# Shaping a minibinder against a ricin-type domain

A glutamate flanked by glycines sits in a loop of the target, a RICIN domain-containing protein from Streptomyces. The site also includes a hydrophobic patch and a second acidic loop. Facing it is a 70-residue helical minibinder, which makes contact mainly through helices 1 and 3.

Target sequence: MRVLSRVLIVVAGVALSSGHACPSVAVSQDASVLVTRTLKNLGTQGCLSDEGQDIAAVDECAAGSTRQQWDVSGPAIAQRLRNVATGQCLSDGGEGVAVMGPCGEPPHVEPASLWVGTGPEGARQFRNLVTGQCLAAIPGITVAVIGQCSDATNQQWGTAG

Starting binder: SFFETLRAQLRALLDGKADTVEMLEEMRREVDRVQRENAGPPRSPAHARLQKLARAVRYAIEKSLRALAQ

Predicted structure:
């Protein structure tokens, strides 16, 4: 049975992607900062995008578009989602839409730009640290929205990229 | 307020309780009203933020309506 080799691959993958966490945190700090991925909504099949309009959009996925590429950093309980094209961070200030704004630098990080990421890599949910609400998409609507957290697929994001 | 109305409209869409085109057109009318009522130089940081968000939401509404018309 090859079950042990698959488990070891998963552990090695976590160590490579975070590299710095389990046994050698300091060695892999740069690797976690370089985690760039697309965020594809499982309910709409659209990709999270920043078109430079100060709100996040959900657009038809376009391979290679830096507007649909996101640097995901930080621990699962406080992740930042920075857009590669604009350098802006995803946030929720209670407006009902996901907004783009400055990411801030420690110790002045904007708490509304921090997200609790849960679920597997292919179906991540992002809950805002300040509002407790979840990033979602609506079929036919290009604005990324904020809604009550649930198990709905329109709040699940594939992060494999 | 504009934010309370926007949240309620978006929740209705999330819950499947509203026709998408009709709701987007209602949202556009509400954004138009908000932009007219809040025109001019910003009076405060909160006023400036309202103006910026209204512009951004209008952009997204218009884009959604164009996509749905195809």
């Amino acid at each position: 049975m090859r079950v042990l080799s698959r488990v070891l691959i998963v552990v090695a993958g976590v160590a490579l992607s975070s590299g710095h966490a389990c046994p050698s945190v300091a060695v892999s700090q740069d690797a976690s900062v370089l985690v760039t991925r697309t965020l594809k909504n499982l309910g709409t099949q659209g990709c999270l995008s920043d078109e430079g309009q100060d709100i996040a959009a959900v657009d038809e996925c376009a391979a290679g578009s830096t507007r649909q590429q996101w640097d995901v950093s930080g621990p699962a309980i406080a992740q930042r989602l920075r857009n590669v094209a604009t350098g802006q961070c995803l946030s929720d200030g209670g407006e009902g839409v996901a907004v783009m704004g400055p990411c801030g630098e420690p110790p002045h990080v904007e708490p509304a730009s921090l997200w609790v990421g849960t679920g597997p890599e292919g179906a991540r949910q992002f809950r805002n640290l300040v509002t407790g609400q979840c990033l979602a998409a609506i079929p036919g609507i290009t604005v990324a929205v904020i809604g009550q957290c649930s198990d709905a697929t329109n709040q699940q994001w594939g992060t494999a990229g | 307020s504009f934010f309370e109305t926007l949240r309620a409209q978006l929740r209705a869409l999330l819950d499947g309780k509203a026709d998408t085109v009709e709701m987007l057109e209602e949202m556009r009318r509400e954004v138009d009203r908000v932009q007219r009522e809040n025109a001019g130089p910003p009076r405060s940081p909160a006023h400036a933020r309202l103006q910026k968000l209204a512009r951004a939401v209008r952009y997204a509404i218009e884009k959604s309506l164009r996509a749905l018309a195809q």

All structures and outcomes here are a model's predictions, and none comes from an experiment. Each mutant is made from the working design, the best binder so far, and compared with it.

## Around the glutamate loop

Q: Binder R7, in helix 1, hydrogen-bonds to the backbone of target G94 and rests against target E95 and G96. What does R7E do?

A: Predicted affinity falls sharply. E7 only grazes the loop, probably because glutamate cannot donate that hydrogen bond and brings negative charge near target E95.

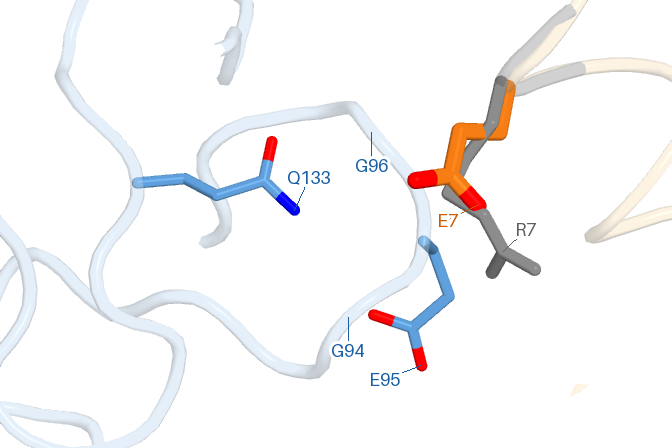
R7E beside target G94, E95, G96 and Q133, with the old side chain gray, the new one orange and target residues blue. Here and below, any dashes link polar atoms that lie close in one sampled model; some don't hold up in repeat predictions, and the text doesn't count them.

Q: Binder L6, in helix 1, just brushes target E95 and V97. How does L6Q fare?

A: It scores far below the working design, with no reliable placement on the target. Such light contacts do not explain the loss, though leucine may support the binder's own fold.

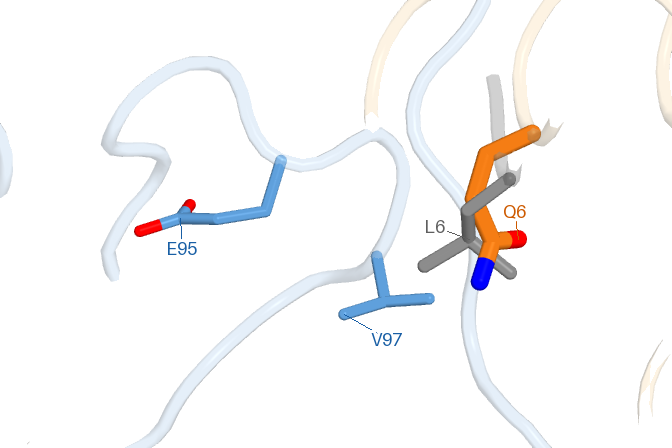
L6Q, overlaid on the earlier design's pose, near target E95 and V97.

Q: Binder R49, in helix 3, forms a salt bridge with target E95. What follows from R49M?

A: The modelled interaction gets much weaker, and the binder's position becomes uncertain. Flexible, nonpolar methionine apparently offers nothing to replace the lost pairing.

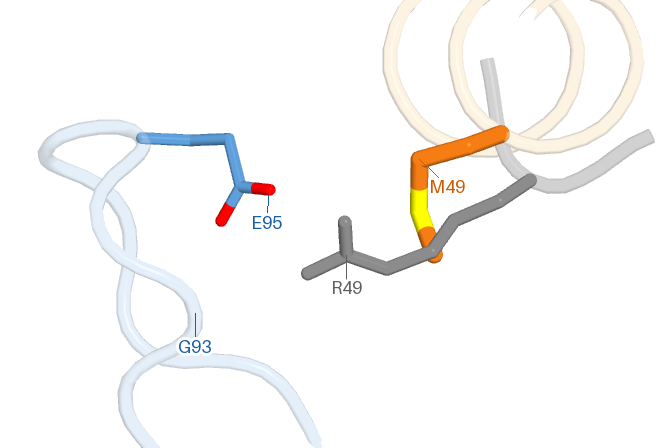
R49M near target G93 and E95.

Q: Binder L10, in helix 1, touches target G96 and V145, while binder R49 pairs with target E95. What happens with L10F and R49Y together?

A: Predicted affinity rises, and both mutations enter the working design. F10 lies against target V97, V143 and V145, while Y49 rests on target E95 and hydrogen-bonds to it. Binder F3 loses contact with that glutamate, and binder K52 loses its salt bridge to target D54. The larger ring at position 10 may fill the valine patch better, but neither mutation can be credited alone.

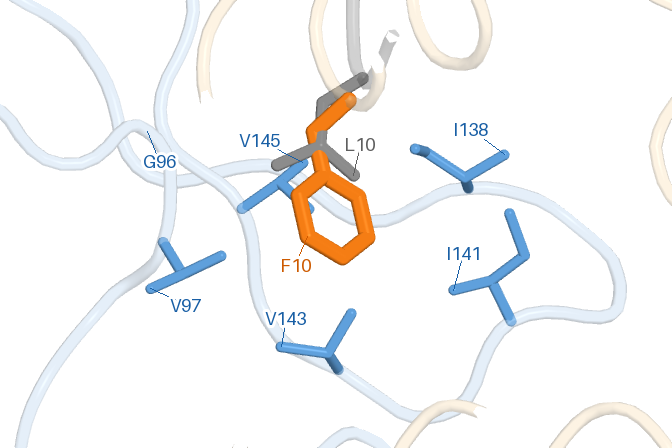
L10F among target G96, V97, V143 and V145.

## Across the acidic loops and the hydrophobic patch

Q: In helix 3, binder L53 touches target E95, and binder R55 hydrogen-bonds to target Q53 and pairs with target D54. What comes of L53Y with R55Q?

A: The mutant is far inferior by the score. Y53 contacts target E95 and V97 and hydrogen-bonds to the glutamate's backbone, but Q55 makes no lasting contact and binder Y49 stops resting on the glutamate. The lost salt bridge, crowding between the tyrosines, or both could be responsible.

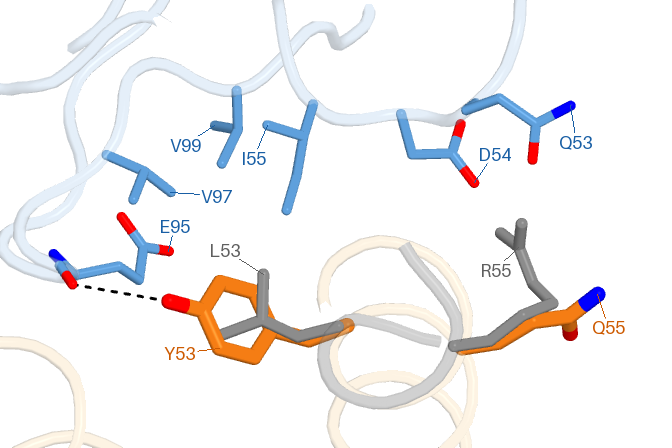
L53Y and R55Q with target Q53, D54, E95 and V97.

Q: In helix 1, binder R11 hydrogen-bonds to target Q133, and binder L13 touches target I141. What do R11N and L13F do?

A: Predicted affinity drops steeply, and no dependable bound arrangement emerges. Asparagine may be too short to reach, or phenylalanine too bulky to fit.

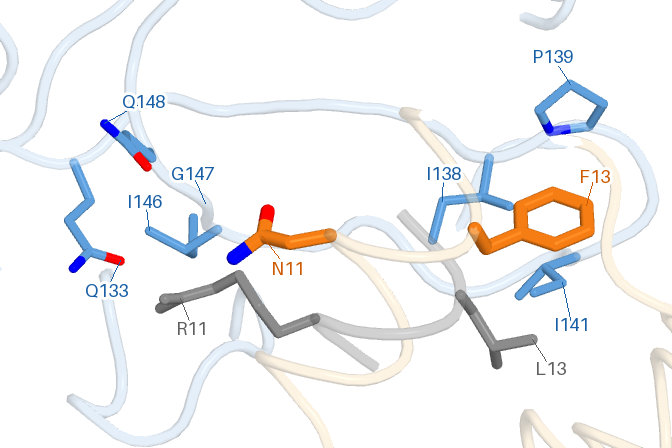
R11N and L13F near target Q133, I138 and I141.

Q: In helix 3, binder K52 leans on target D54, while binder K63 forms salt bridges with target E51 and D59 and touches target T142. How does K52S with K63R compare?

A: It scores far below the working design, and its placement is unclear. Serine may give up useful reach, while arginine keeps the charge in a shape that may fit poorly.

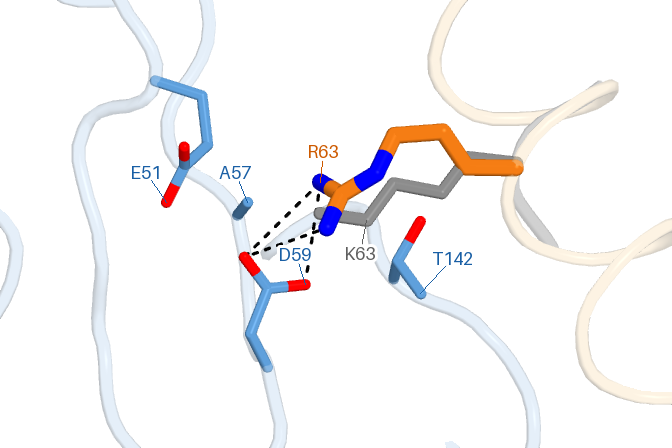
K63R near target E51, D59 and T142.

Q: With binder K52 resting on target D54, what does K52R alone do?

A: Predicted affinity is essentially unchanged, and lysine stays. R52 only skims the aspartate, suggesting that close packing here matters little when the charge is kept.

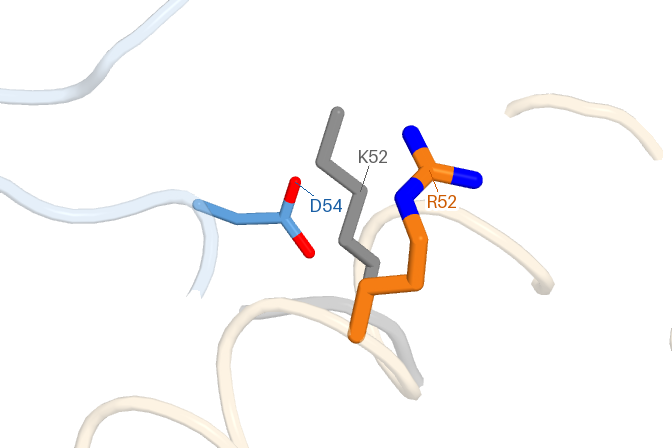
K52R beside target D54.

Q: Binder L53 lies against target E95. What is the effect of L53I?

A: The modelled interaction gets stronger, and I53 joins the working design. It contacts target V99, and binder F3 regains target E95. Isoleucine has leucine's size but branches nearer the backbone, which seems to direct it toward a better-matched, nonpolar partner.

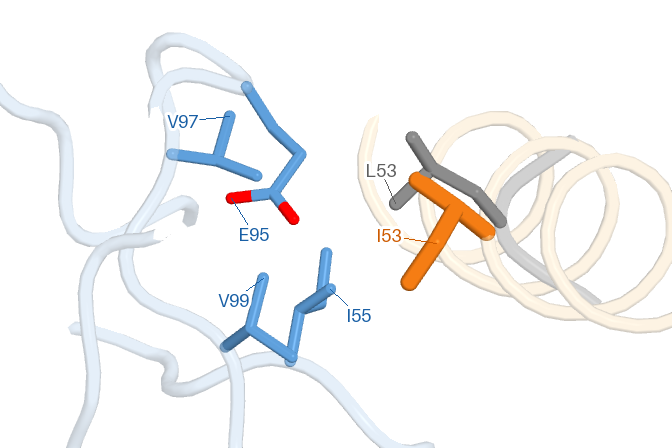
L53I among target I55, E95, V97 and V99.

## The target-facing side of helix 3

Q: Binder A56 touches target I55, and binder A60 touches target V143. What happens with A56T and A60L?

A: Predicted affinity falls. T56 contacts target Q53 and I55 and hydrogen-bonds to target D54. L60 meets target I55 and V143, and its backbone bonds to target T142. Despite the added contacts, one or both side chains may be too large for this close approach.

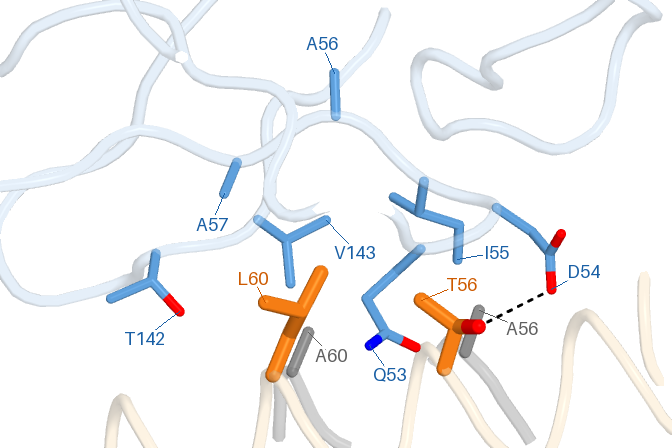
A56T and A60L with target Q53, D54, I55, T142 and V143.

Q: Binder A56 sits against target I55. How does A56E fare?

A: By the score, it is far inferior. E56 presses on target Q53, D54 and I55 and hydrogen-bonds to that loop's backbone, but its charge lies close to the aspartate's. Binder Y59 also loses target E51 and Q53. Repulsion and bulk probably outweigh the new bonds.

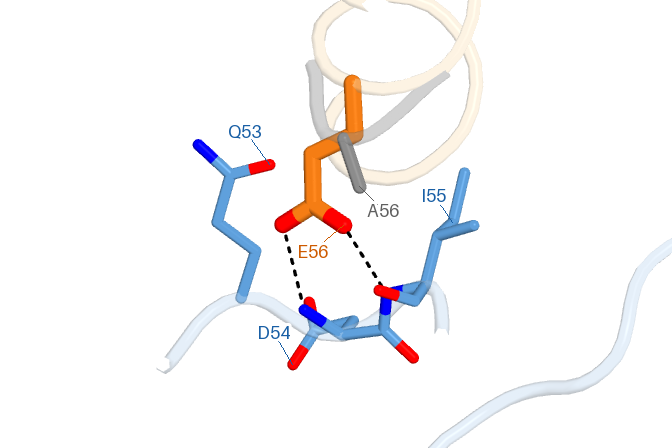
A56E beside target Q53, D54 and I55.

Q: Binder K52 still touches target D54. What does K52R do now that the binder carries I53?

A: The mutant scores about level with the working design, which keeps lysine. This time R52 forms a salt bridge with target D54, but such a pairing may gain little over contact with water.

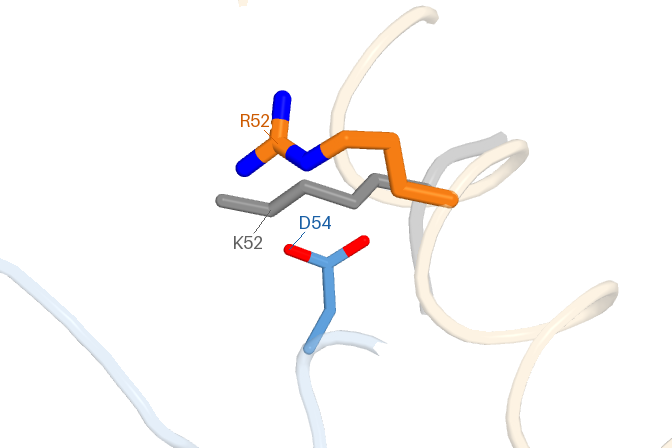
K52R next to target D54.

Q: Binder Y49 rests on and hydrogen-bonds to target E95, while binder Y59 bonds to target E51 and touches target Q53. What follows from Y49F with Y59L?

A: Predicted affinity holds about steady, and neither mutation is kept. F49 lies against target E95 and V99, while L59 scarcely reaches target Q53. Neither hydroxyl appears essential, and a ring at position 49 may supply packing that methionine cannot.

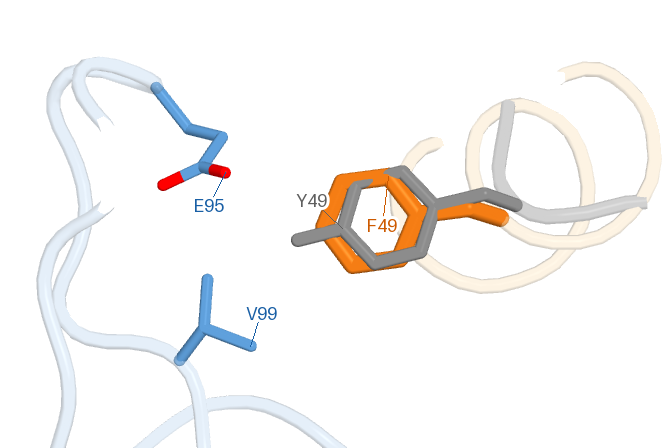
Y49F near target E95 and V99.

## The hydrophobic patch and its polar borders

Q: Binder L14, in helix 1, contacts target A136, I138 and V145, and binder L68, late in helix 3, touches target G140. What do L14I and L68P do?

A: The modelled interaction weakens greatly. I14 keeps target I138 and V145 but loses A136, P68 has no stable contact, and binder R11 loses its bond to target Q133. Proline may disturb the helix end, although isoleucine's different shape could also contribute.

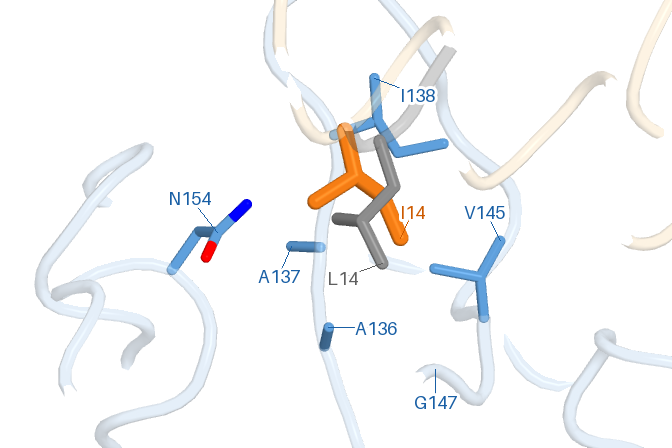
L14I among target A136, I138 and V145.

Q: Binder R7 bonds to the backbone of target G94 and touches target G96, while binder F10 covers target V97, V143 and V145. How does R7M with F10S compare?

A: It scores far below the working design, and the model cannot place it with confidence. Methionine cannot donate the hydrogen bond and serine cannot cover the valines, so helix 1 probably loses much of its hold.

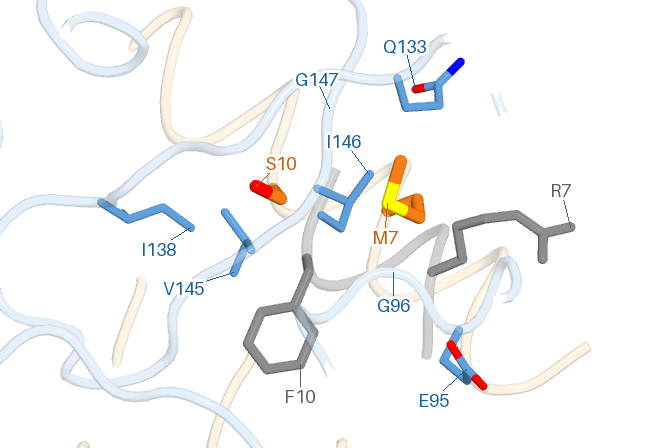
R7M and F10S, overlaid on the earlier design's pose, near target E95, G96 and V145.

Q: Binder Y49 touches and bonds to target E95, and binder Y59 bonds to target E51 while resting on target Q53. What happens with Y49H and Y59R?

A: Predicted affinity rises, and both mutations are carried forward. H49 keeps the hydrogen bond to target E95, while R59 lies along target Q53 and bonds to its side chain and backbone. Binder V57 gains target V97, though binder K63 loses its salt bridge to target E51. Arginine plausibly suits this acidic region, but the two mutations' effects cannot be separated.

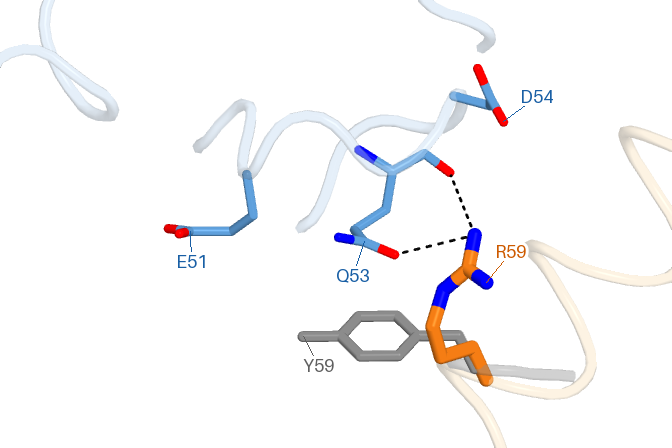
Y59R near target E51, Q53 and D54.

## The whole interface

The best design overall carries L10F, R49H, L53I and Y59R. It scores far above the starting binder, and its interface is predicted with confidence.

Final binder: SFFETLRAQFRALLDGKADTVEMLEEMRREVDRVQRENAGPPRSPAHAHLQKIARAVRRAIEKSLRALAQ

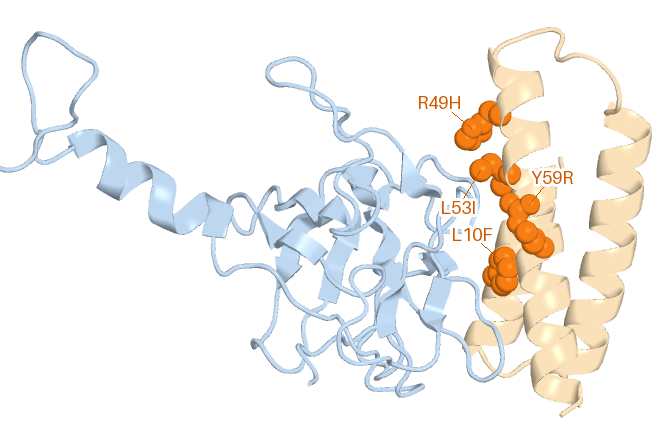
The final complex, with the target pale blue, the binder pale orange and side chains that differ from the start as orange spheres.

On binder helix 1, the predictions favor arginine at position 7 for the backbone of target G94, and leucine retained at 6. Large nonpolar side chains cover the target's patch of V97, I138, V143 and V145, with phenylalanine at binder position 10 and leucines at 13 and 14 in the best design.

On helix 3, they favor a ring such as histidine at 49 beside target E95, isoleucine at 53 against target V99, and small residues at 56 and 60. Positive side chains at binder positions 52, 55, 59 and 63 appear to suit the target's acidic stretch from E51 to D59, while binder S64 hydrogen-bonds to target T142.

The predictions argue against negative charge at binder positions 7 and 56 and methionine at 49. Less certainly, because the mutations come in pairs, they also disfavor serine at 10, tyrosine at 53 and proline at 68. Matching shape and charge seems to matter more here than simply adding contacts.